Target, a bacterial DUF86 domain-containing protein: MKTNEVYLRHILDAIQQIESYTSGIDREEFRSDRMRQDAVIRQIEVIGEASRQVSDDFQEEHNTIPWADIIGMRNRIAHDYTNVDLDIVWEVIHHDMPTLKDTVKRIFE

Starting antibody Fv: VH: QVQLVQSGAEVKKPGASVKVSCKASGYTFTKFIIHWVRQAPGQGLEWMGYIIPEYDIAKYNEKFRGKATMTSDTSASTAYMELSSLRSDDTAVYYCARNGKGSQGLAYWGQGTTVTVSS VL: DIVMTQSPSTLSASVGDRVTITCKASQDYSGSLAWYQQKPGKAPKLLISDASRLQSGVPSRFSGSGSGTEFTLTISSLQPDDFATYFCQQSFFNIATFGQGTKLEIK

The site comprised the target's H62–P66 loop and nearby helices, with hydrophobic I70, I88 and V92 among charged residues such as D69, E91 and R106. Antibody residues below carry HC (heavy chain) or LC (light chain), and unprefixed residues belong to the target. Numbering is sequential along each chain. All structures and binding outcomes were computed, and none was tested experimentally.

## Variant 1

HC F32→Y, HC Q104→D and LC S30→G came first. HC F32 had packed against N63, HC Q104 had hydrogen-bonded to D69, and LC S30 had grazed R76. With these mutations, binding would probably be unchanged, so the start remained the working design.

The tyrosine kept the N63 contact and the glycine stayed near R76, but the aspartate found no steady partner. HC K101 also lost its salt bridge to E60, at no evident net cost.

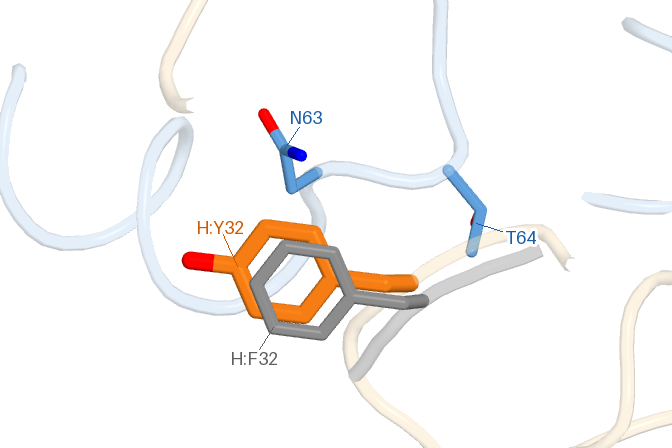
HC F32→Y near N63 and T64, with the old side chain gray, the new one orange and target residues blue. Throughout, dashed lines are the polar contacts of just the one model drawn; a bond that most other predictions lack is treated as absent in the text.

## Variant 2

HC I33→T, HC I57→Q and LC F92→H replaced hydrophobic side chains. The isoleucines had contacted T64 and D102, respectively, and the phenylalanine D69, R76 and V92. There was reason to expect weaker binding, and the set was dropped.

Threonine still met T64, but glutamine and histidine made only glancing contacts. Lost packing at those positions was a plausible cause.

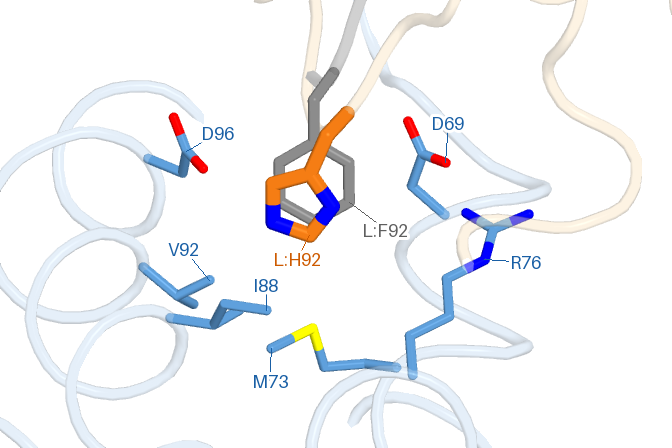
LC F92→H with D69, R76, I88 and V92.

## Variant 3

LC F93→K changed a CDR-L3 residue that lay against P66, D69, I70, M73 and D96, its backbone hydrogen-bonded to D69. The variant showed greatly reduced predicted binding and was discarded.

No reliable pose emerged. Presumably a flexible, charged lysine could not replace a ring on this partly hydrophobic patch, despite the nearby aspartates.

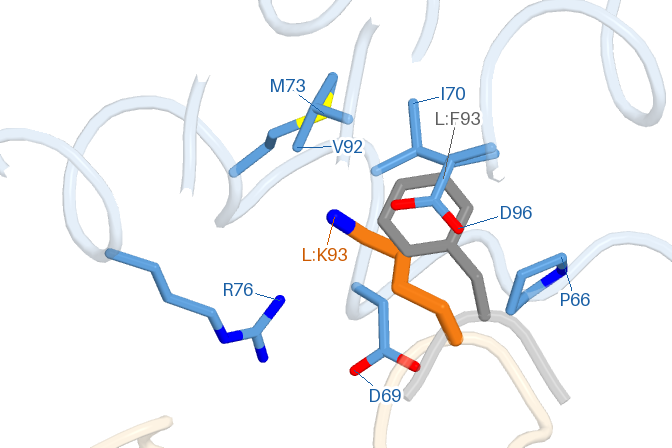
LC F93→K with P66, D69, I70, M73 and D96.

## Variant 4

HC I33→L was paired with HC Y55→F. The isoleucine had touched T64, while the CDR-H2 tyrosine had rested on T103 and R106. This binder was predicted to be tighter and became the working design.

Leucine retained T64. Phenylalanine kept the tyrosine's contacts, including a backbone hydrogen bond to R106, and added I107. Removing the hydroxyl may have suited that nonpolar neighbor, though neither mutation was tried alone.

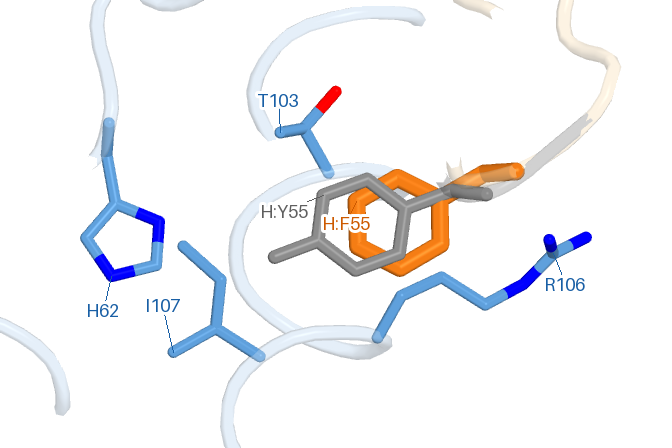
HC Y55→F with H62, T103, R106 and I107.

## Variant 5

HC K101→R altered a CDR-H3 lysine that packed against E60 and formed a salt bridge with it. The mutation left predicted binding about the same and was not kept.

Arginine preserved the bridge, suggesting that either positive side chain would serve.

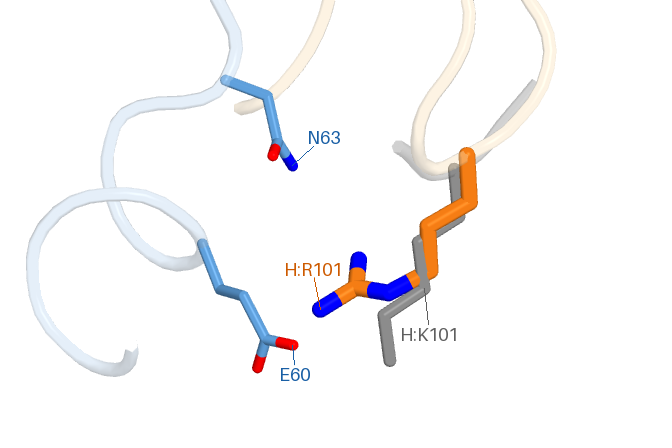
HC K101→R near E60 and N63.

## Variant 6

HC T30→S and LC G31→A changed residues that only brushed T64 and D69, respectively. If both were made, binding would probably be unaffected, and the working design stayed as it was.

Neither replacement held a steady contact, consistent with peripheral roles. LC Y29 also lost its hydrogen bond to E91.

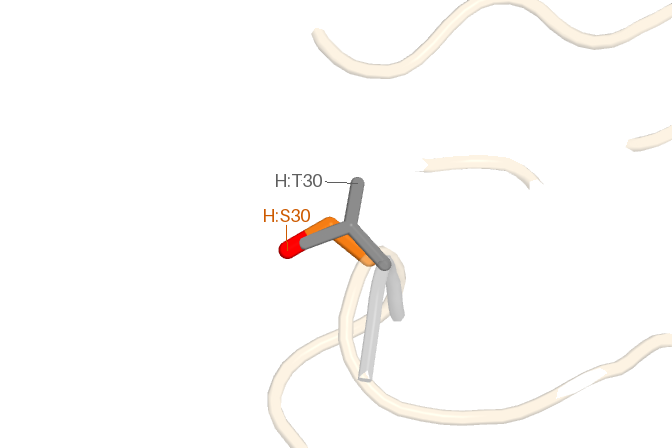
HC T30→S, with no target residue close enough to draw.

## Variant 7

HC F32→M replaced the CDR-H1 ring lying against N63. Binding was expected to be neither stronger nor weaker, so phenylalanine stayed.

Methionine covered N63 too, suggesting that this contact did not require an aromatic ring.

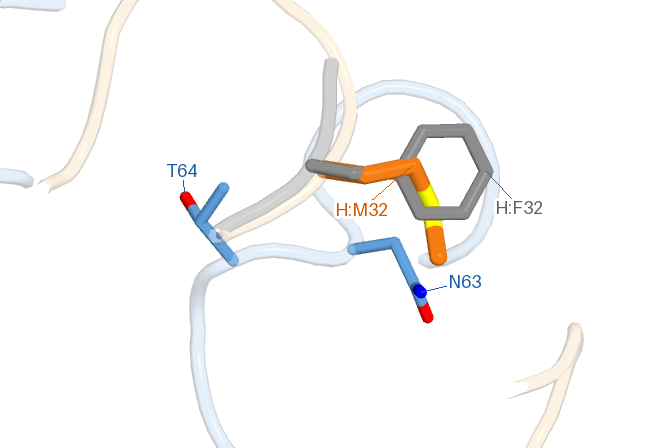
HC F32→M beside N63 and T64.

## Variant 8

HC F32→S came with LC Q27→I and LC Y29→I. HC F32 had contacted N63, and LC Q27 had grazed I88. LC Y29 had packed against I88 and hydrogen-bonded to E91 and, through its backbone, R76. The variant showed reduced binding in the model and was set aside.

LC I27 gained packing against I88, but LC I29 merely brushed R76 and HC S32 lost N63. Shrinking those two aromatic residues probably outweighed the gain.

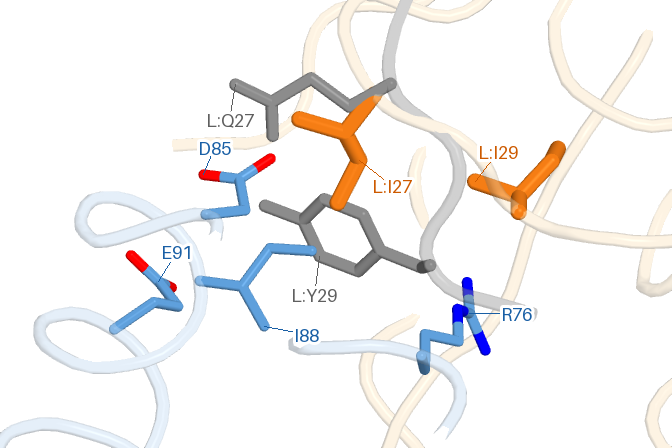
LC Y29→I and LC Q27→I with R76, D85, I88 and E91.

## Variant 9

Next were HC Q104→R, LC Y29→R and LC S30→G. The glutamine had bonded to D69, the tyrosine had engaged R76, I88 and E91, and the serine had skimmed R76. The predicted outcome was a tighter binder, and all three mutations were carried forward.

HC R104 hydrogen-bonded to N63 and the backbone of N63 and I65, while HC N99 gained a bond to N63. LC R29 retained R76 and I88, and LC G30 still grazed R76. Arginine's reach toward the loop's carbonyls may have helped, but its contribution was not isolated.

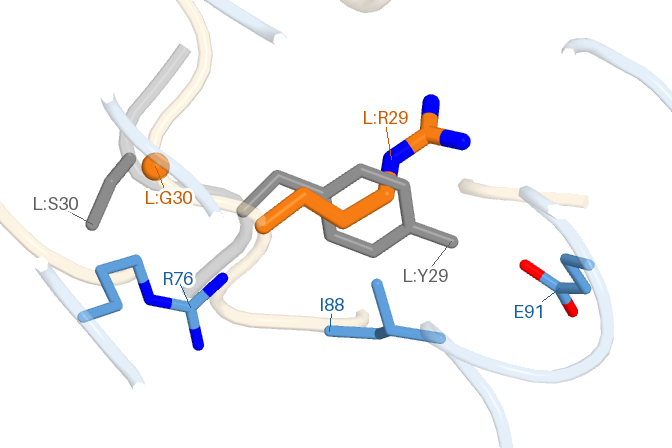
LC Y29→R and LC S30→G with R76, I88 and E91.

## Variant 10

HC I52→P, HC F55→Y and LC F92→R changed residues touching T64, the T103/R106/I107 patch and V92, respectively. Together they sharply weakened predicted binding and were rejected.

Proline lost T64, tyrosine lost I107 and the backbone bond to R106, and arginine only skimmed its surroundings. Hydrogen bonds from HC K59 to H95 and HC R104 to I65 also disappeared, so the damage was probably spread across the interface.

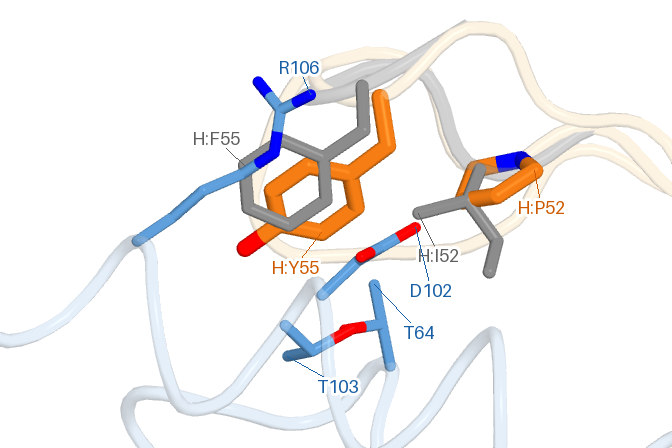
HC F55→Y and HC I52→P near T64, D102, T103 and R106, with the old binder laid onto the new pose.

## Variant 11

HC K101→H revisited the lysine paired with E60. With histidine there, binding would probably be much the same, and lysine was retained.

Histidine packed against E60 and hydrogen-bonded to it, apparently an adequate substitute for the salt bridge.

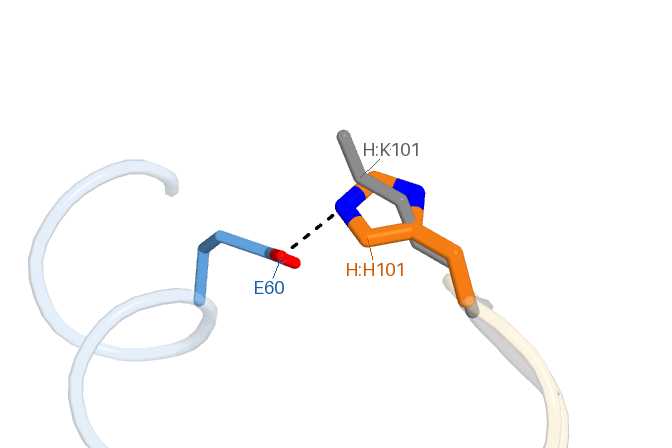
HC K101→H beside E60.

## Variant 12

HC N99→R, HC R104→Q and LC F92→Y were combined. The asparagine had bonded to N63, the arginine to N63 and I65, and the phenylalanine had rested on V92. There was reason to expect weaker binding, so none was kept.

HC R99 reached the N63 backbone, but HC Q104 had no steady partner, and LC Y92 traded V92 for D69. The HC K101 salt bridge also went. Losing the HC R104 bonds was one plausible cause among several.

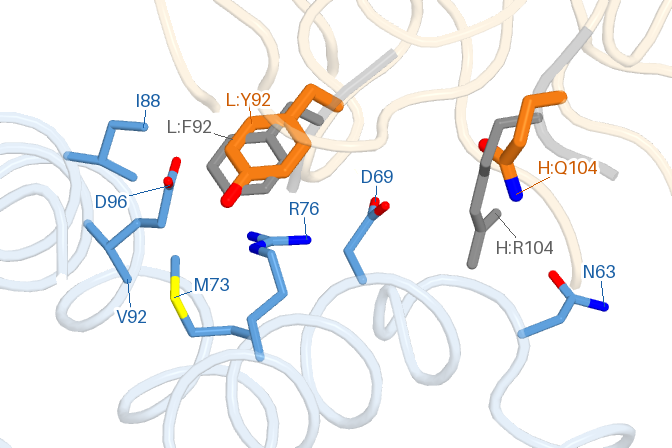
LC F92→Y and HC R104→Q with N63, D69, R76 and V92.

## Variant 13

HC K101→R returned alongside HC A107→L. The lysine had paired with E60, while the alanine had no stable target contact. The variant showed essentially unchanged predicted binding and was not adopted.

Arginine maintained the salt bridge and leucine stayed off the target, which probably explained the indifference.

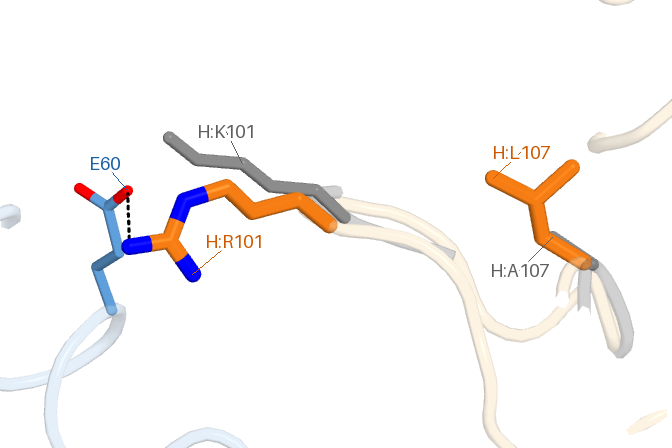
HC K101→R and HC A107→L with E60.

## Variant 14

LC I95→V shortened a CDR-L3 side chain that lightly touched D96. The binder was predicted to be tighter than the working design and replaced it.

Valine still only grazed D96, but LC F92 regained packing against D69. The smaller residue may have let the loop settle, although its own contacts did not explain the gain.

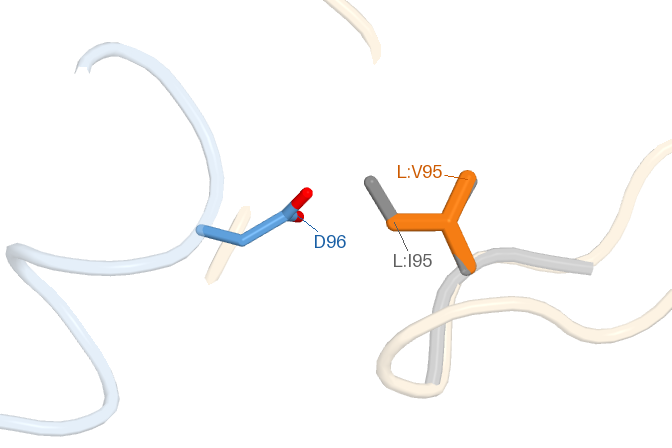
LC I95→V near D96.

## Variant 15

This variant combined HC F32→L, HC F55→W and LC G30→W. HC F32 had touched N63, HC F55 had covered T103, R106 and I107, and the glycine had brushed D69 and R76. The mutations greatly weakened modeled binding and were dropped.

Leucine kept N63, and LC W30 gained M73, R76, I77 and I88. However, HC W55 lost I107 and its backbone bond to R106. New salt bridges formed to D69 and R76, while HC contacts with E61, T99 and D102 vanished. The bulky tryptophans may have shifted the antibody into a poorer fit despite the added contacts.

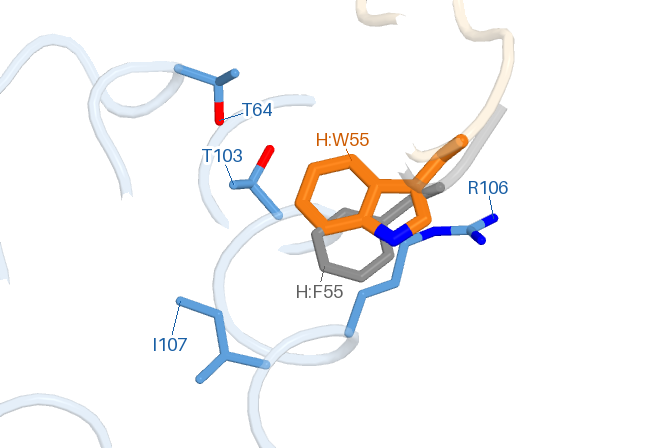
HC F55→W with T64, T103, R106 and I107.

## Variant 16

HC Y50→N, HC F55→N and LC F93→Y changed three aromatics. The first had contacted T99, the second T103, R106 and I107, and the third P66, D69, I70, V92 and D96. With these mutations, binding would probably be compromised, so the working design stood.

HC N50 lost T99, and HC N55 gave up I107 while hydrogen-bonding to D102 and T103. LC Y93 kept its predecessor's contacts, adding M73 and a bond to the D69 backbone. Links to E61, H95 and I65 were lost elsewhere. The new polar contacts apparently could not repay these losses.

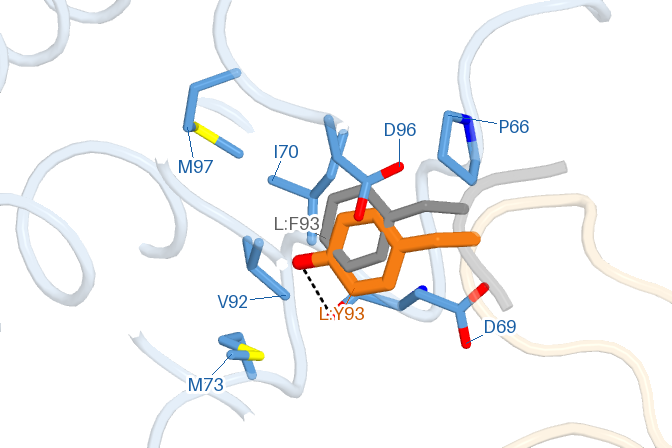
LC F93→Y with P66, D69, I70, M73, V92 and D96.

## The resulting design

The best design was variant 14: VH: QVQLVQSGAEVKKPGASVKVSCKASGYTFTKFLIHWVRQAPGQGLEWMGYIIPEFDIAKYNEKFRGKATMTSDTSASTAYMELSSLRSDDTAVYYCARNGKGSRGLAYWGQGTTVTVSS VL: DIVMTQSPSTLSASVGDRVTITCKASQDRGGSLAWYQQKPGKAPKLLISDASRLQSGVPSRFSGSGSGTEFTLTISSLQPDDFATYFCQQSFFNVATFGQGTKLEIK

It carried HC I33→L, HC Y55→F, HC Q104→R, LC Y29→R, LC S30→G and LC I95→V. Its predicted binding was far better than the start's, with a confidently modeled interface.

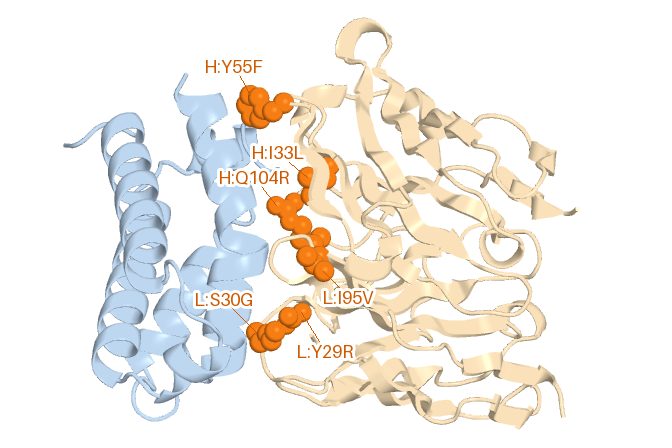
The final complex, with the target pale blue, the binder pale orange and mutated side chains as orange spheres.

The predictions favored phenylalanine on the target's hydrophobic patches: LC F93 over P66 and I70, LC F92 against V92, and HC F55 reaching I107. Around the target loop, they favored aliphatic HC L33 and HC I52 against T64, and a long hydrogen-bond donor, HC R104, for the N63 and I65 backbone. HC Y50 covered T99, LC R29 combined I88 packing with an E91 salt bridge, and valine was preferred to isoleucine at LC 95. Most of these preferences were inferred from grouped mutations.

HC 32 tolerated methionine, and HC 101 accepted arginine or histidine. The clearest thing to avoid was lysine at LC 93. Variants with more polar residues at LC 92, or with tryptophan or asparagine at HC 55, also fared worse in the predictions, even when they gained new contacts.